Client: The target is a bacterial DUF4286 domain-containing protein: MATVLFMVKASIPKEKEEAFNRWYDEVHVPMFLQFNGAVSARRYKAILGEDKYQYLAMYELKDEATFQKLMDSDHFKALKADYDAKFGSVSERARVAYVQVFP

The starting nanobody, numbered sequentially along its chain, is: QVQLVETGGGLVQPGGSLRLSCAASGFTFDSSFMGWARQVPGKGLEWVSRINIDGSIGYQDSVKGRFTISRDNAKSTVYLQMNSLKPEDTAVYYCAKFRKDRGVFTLLWGQGTQVTVSS

In silico complex, binder last:
Amino acid sequence: MATVLFMVKASIPKEKEEAFNRWYDEVHVPMFLQFNGAVSARRYKAILGEDKYQYLAMYELKDEATFQKLMDSDHFKALKADYDAKFGSVSERARVAYVQVFP
Amino acid sequence: QVQLVETGGGLVQPGGSLRLSCAASGFTFDSSFMGWARQVPGKGLEWVSRINIDGSIGYQDSVKGRFTISRDNAKSTVYLQMNSLKPEDTAVYYCAKFRKDRGVFTLLWGQGTQVTVSS
């Protein structure tokens, strides 16, 4: 069954980076994973190239139908609102999603 | 190996109360995120409550004011006190615990406990 990777890239000023990462790992990721069909998450820091986004959150969802349910859900609205309340004035995001084509 | 076991479900009349418990066991207990979700017939799984590592708490709007989540770290247990129960609260309730293993974040889910609110 083809999975979906939902990726959220984020910028954050240096002086807020420590608090942002702690909150993201300890509060935001677990909140995301409460969504039915969210399988796992990993977070990464950029190490090569010019990218205005220093951080990437990568969420695995069990299938494309689950991804569509997420995008339409009150849960996703709540995730965005919580992020915006905490870091919306200092952090920009970009979202992309990919469906698994192999294996 | 961490396991979650929910207890405290049952049949209750509208307006009644139940207290759910979720005992975590395994190699290491920590104060990371724990929470509750419910599988409502015909509606799928929906989150109910959470308690974060920093102690902050969230509730779904439909249960706010009626349900209370709490945690006893010494007993590796999370609780859900459910008051003023309504027929729409009928569901299988699952507890969840945040798990980090080799850089991968997941939720570990319990087996669930049935709550039925009916006259």

Consultant: All structures and binding outcomes here are computed predictions, not laboratory measurements.

Client: The first round changes the binder's D to M at position 54, in CDR2. What happens?

Consultant: Predicted binding is far weaker. D54 only grazes target V27, and with methionine the binder has no reliable placement. So slight a contact doesn't explain the loss.

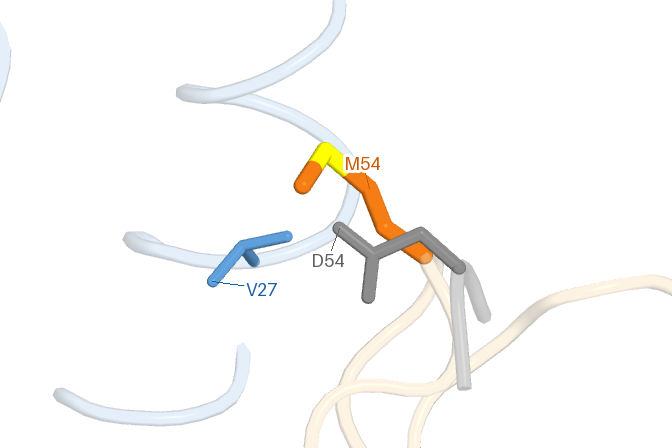
D to M at position 54, overlaid on the baseline pose, with the old side chain gray, the new one orange and target V27 blue. Throughout, dashed lines are the polar contacts of just the one model drawn; the discussion ignores those that don't recur across predictions.

Client: What about F to L at position 33, in CDR1?

Consultant: It scores far below the baseline. F33 rests against target P30 and Q34, while the leucine variant cannot be placed with confidence. This helix surface may need a broad, flat ring.

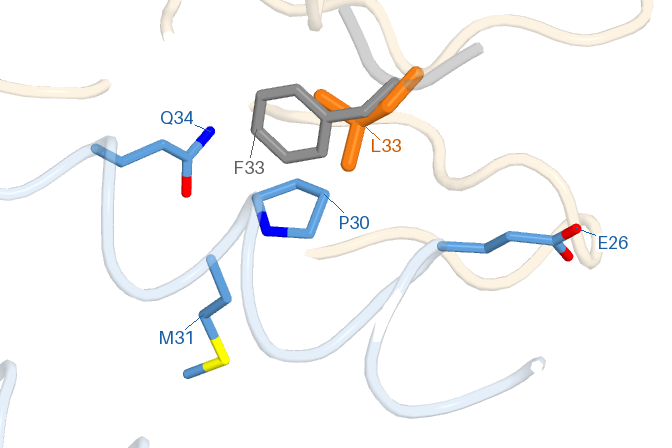
F to L at position 33, with target E26, P30, M31 and Q34.

Client: And T to E at position 106, in CDR3?

Consultant: Predicted affinity decreases sharply. T106 lies against target S40, on a strand; glutamate leaves the docking uncertain. A longer, charged side chain may fit poorly there.

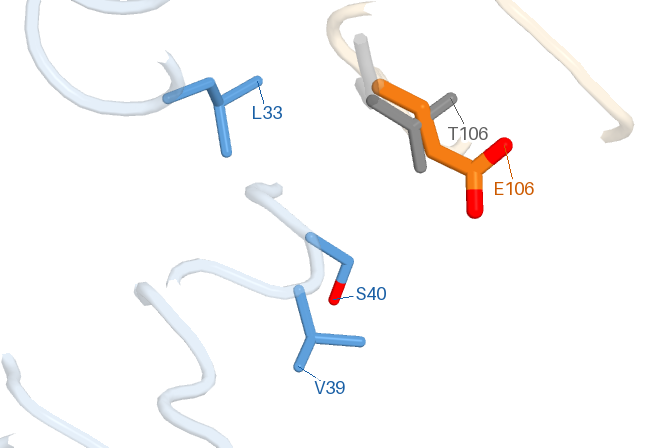
T to E at position 106, with target L33, V39 and S40.

Client: Next come two edits together, F to W at position 33 and R to N at position 102.

Consultant: The pair scores above the baseline and is carried forward. W33 keeps the contacts with target P30 and Q34, and CDR3's N102 brushes target R42 as arginine does. The larger ring plausibly covers the helix better, but neither edit can be credited separately.

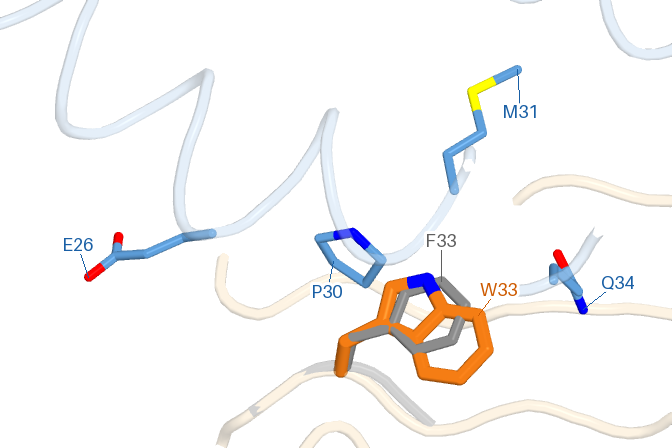
F to W at position 33, with target E26, P30, M31 and Q34.

Client: How does G to R at position 35, in CDR1, fare?

Consultant: It is a much poorer predicted binder. G35 sits just within reach of target Q34, and arginine yields no dependable complex, perhaps for lack of room.

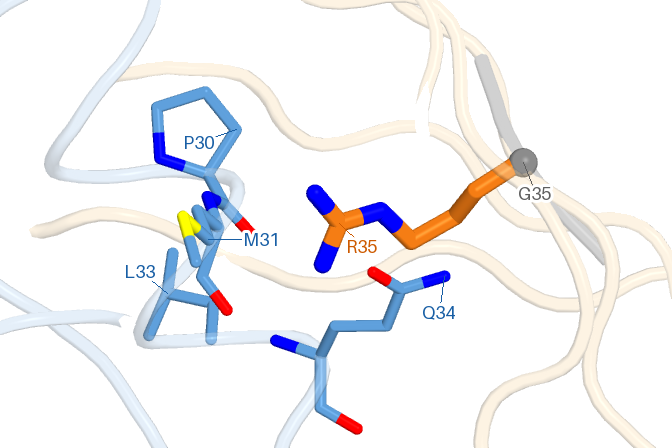
G to R at position 35, overlaid on the baseline pose, with target P30, M31, L33 and Q34.

Client: What does W to L at position 33 do?

Consultant: Predicted binding is much weaker. Tryptophan's packing against target P30 and Q34 gives way to an uncertain arrangement. Leucine now trails both aromatic residues, suggesting that greasiness alone is insufficient here.

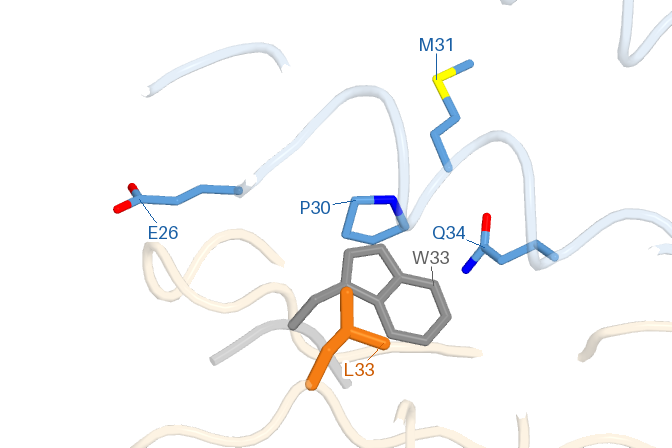
W to L at position 33, with target E26, P30, M31 and Q34.

Client: And K to V at position 100, in CDR3?

Consultant: That scores far below the baseline. K100 only skims target D25 and E26, and the valine variant has no clear docking. Both target residues are acidic, so lysine may supply a charge attraction that needs little direct contact.

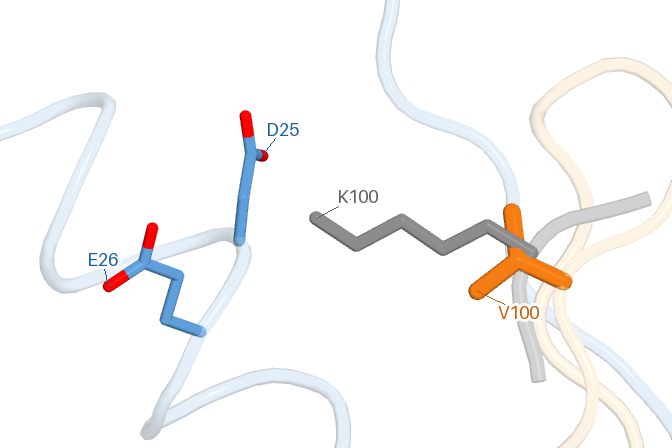
K to V at position 100, with target D25 and E26.

Client: In the same loop, what about V to A at position 104?

Consultant: Predicted affinity decreases greatly. V104 leans on target R42, whereas alanine gives no trustworthy placement. Its single methyl group is probably too short to maintain that packing.

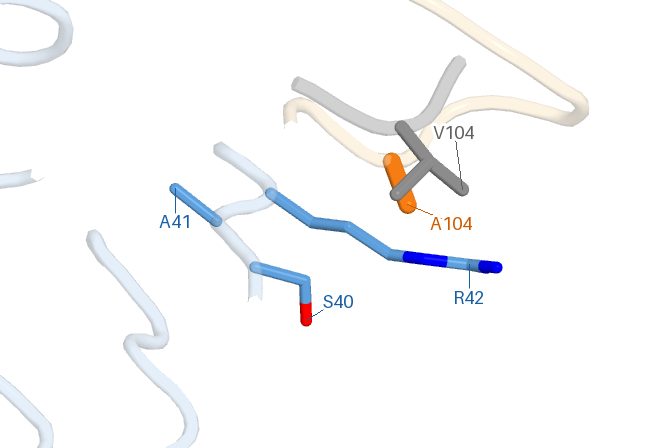
V to A at position 104, with target S40, A41 and R42.

Client: The next round is R to N at position 99, also in CDR3.

Consultant: Predicted affinity increases, and this becomes the baseline. Neither residue touches the target consistently, but elsewhere binder W47 gains packing against target H75, and binder R50 against target Q34. The effect may be indirect, through the loop's shape.

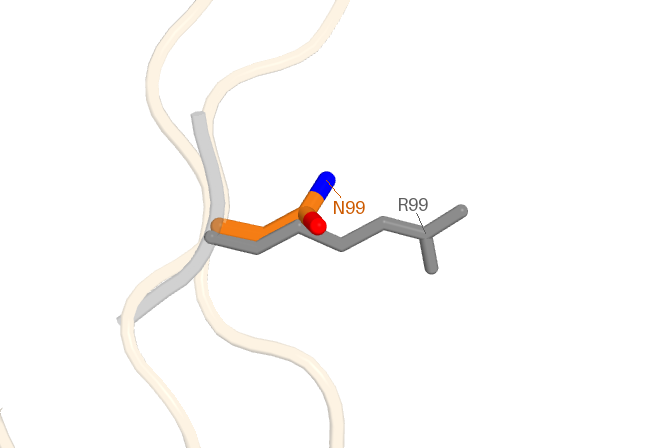
R to N at position 99, with no target residue near enough to draw.

Client: What follows from R to N at position 50, in CDR2?

Consultant: The variant is a far poorer predicted binder. R50 lies along target M31 and Q34 and hydrogen-bonds to Q34; with asparagine, no convincing complex emerges. The shorter side chain probably cannot span both residues.

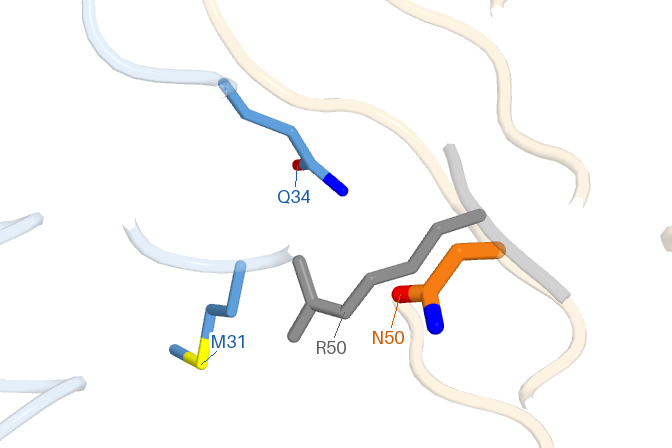
R to N at position 50, with target M31 and Q34.

Client: And G to R at position 103, in CDR3?

Consultant: It scores far below the baseline. G103 has only glancing contact with target A41 and R42, and arginine leaves the binder's position unresolved. Glycine may permit a backbone turn that other residues resist.

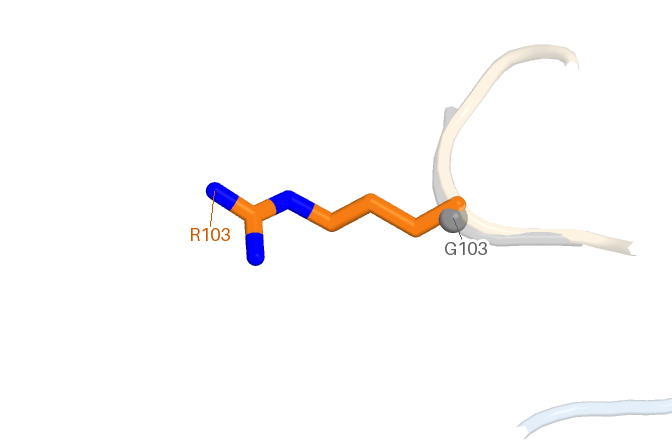
G to R at position 103, with no target residue near enough to draw.

Client: How about F to L at position 98, in CDR3?

Consultant: Predicted binding is stronger, so the edit joins the baseline. F98 contacts target V29, P30 and L33, while L98 keeps only P30. Meanwhile, binder framework residue L45 gains a backbone hydrogen bond to target N36. The smaller side chain may let the surfaces settle together differently.

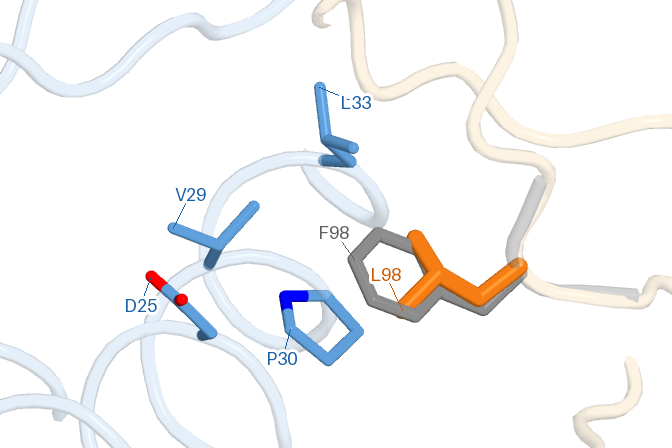
F to L at position 98, with target D25, V29, P30 and L33.

Client: What does I to V at position 53, in CDR2, do?

Consultant: Predicted affinity is essentially unchanged, and the baseline keeps isoleucine. Both residues sit against target E26, so the extra carbon seems dispensable, although binder L45 loses its hydrogen bond to target N36.

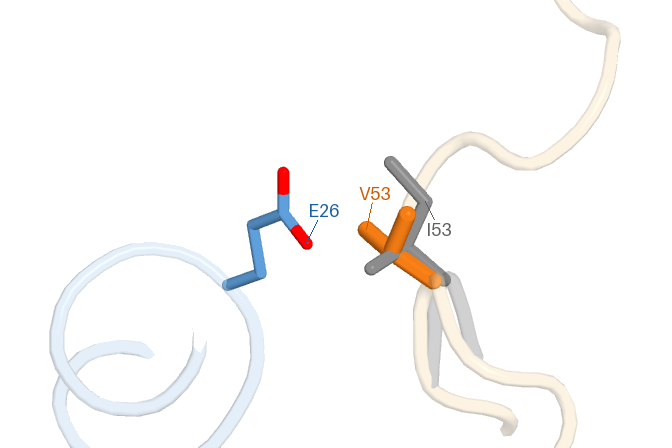
I to V at position 53, with target E26.

Client: This round pairs N to T at position 52 with V to I at position 104.

Consultant: Together they make predicted binding much weaker. Position 52, in CDR2, still meets target V27, and position 104 still meets target R42, so the contacts don't account for the drop. Either edit, or both, could be responsible.

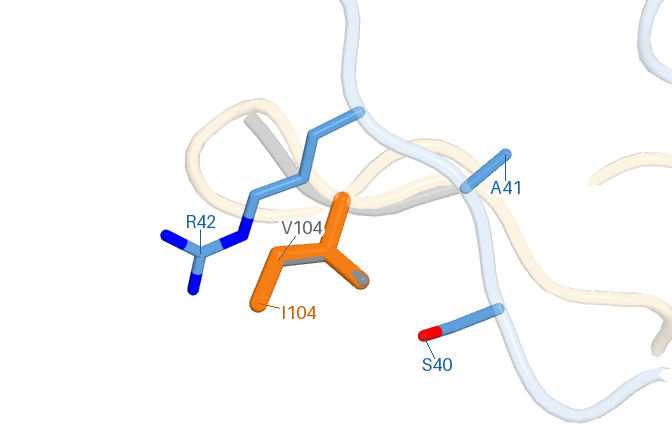
V to I at position 104, with target S40, A41 and R42.

Client: And F to Y at position 105, in CDR3?

Consultant: It scores about level with the baseline, which keeps phenylalanine. Either ring nestles against target D25, V29 and A41, and the backbone-to-backbone hydrogen bond with A41 persists. The added hydroxyl seems tolerated, though binder L45 loses its bond to target N36, and binder W47 its contact with target H75.

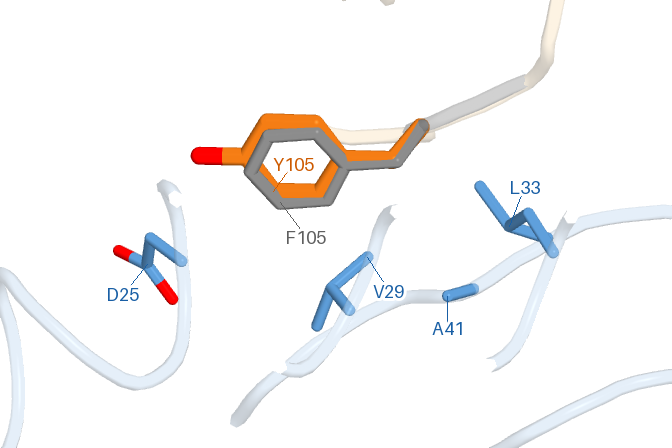
F to Y at position 105, with target D25, V29, L33 and A41.

Client: What about R to Y at position 50?

Consultant: Predicted affinity decreases steeply. Tyrosine keeps target M31 and reaches V27, but gives up arginine's packing and hydrogen bond with Q34. Binder W47 gains contact with target M31, while binder L45 and S49 lose their backbone hydrogen bonds to target N36 and Q34, respectively. Taken with the asparagine result, this suggests that arginine's long, flexible reach to Q34 matters.

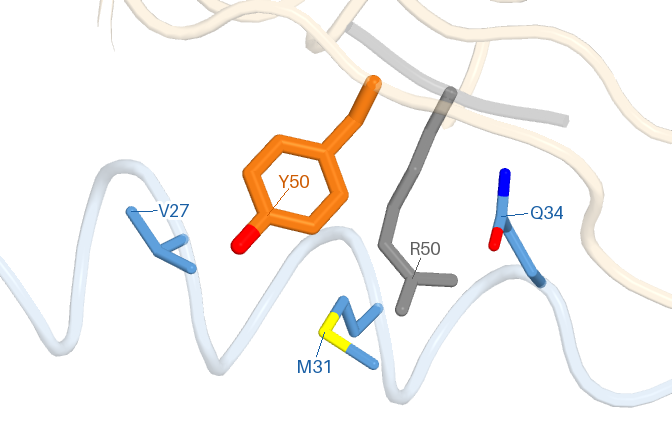
R to Y at position 50, with target V27, M31 and Q34.

Client: Which design comes out best overall?

Consultant: The one combining F to W at position 33, F to L at position 98, R to N at position 99 and R to N at position 102. It scores far above the start and has a confidently predicted interface: QVQLVETGGGLVQPGGSLRLSCAASGFTFDSSWMGWARQVPGKGLEWVSRINIDGSIGYQDSVKGRFTISRDNAKSTVYLQMNSLKPEDTAVYYCAKLNKDNGVFTLLWGQGTQVTVSS

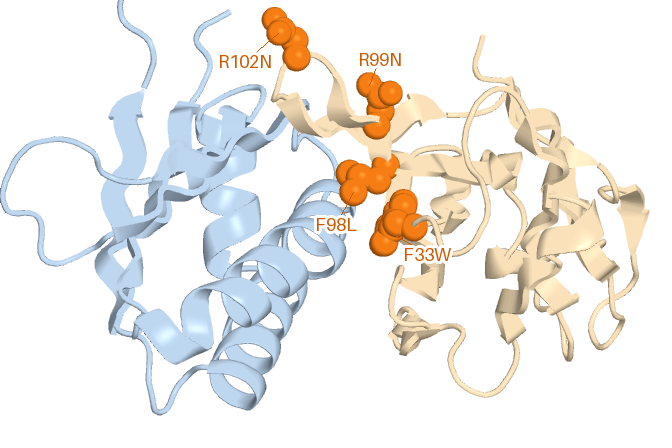
The whole final complex, with the target pale blue, the binder pale orange and side chains that differ from the start as orange spheres.

Client: So what does this target want from a binder?

Consultant: The predictions favor covering the target helix around P30, M31 and Q34. On the binder, that means an aromatic ring at 33, arginine at 50 and leucine over phenylalanine at 98, with W47, S49 and L107 also meeting target Q34. Along the target strand from S40 to R42, they favor binder V104, phenylalanine or tyrosine at 105, and T106. Isoleucine or valine serves at 53.

At the binder's margins, they favor asparagine over arginine at 99, and keeping D54, K100 and the glycines at 35 and 103, despite their faint contacts. They disfavor leucine at 33, asparagine or tyrosine at 50, arginine in place of those glycines, alanine at 104, glutamate at 106, and T52 paired with I104.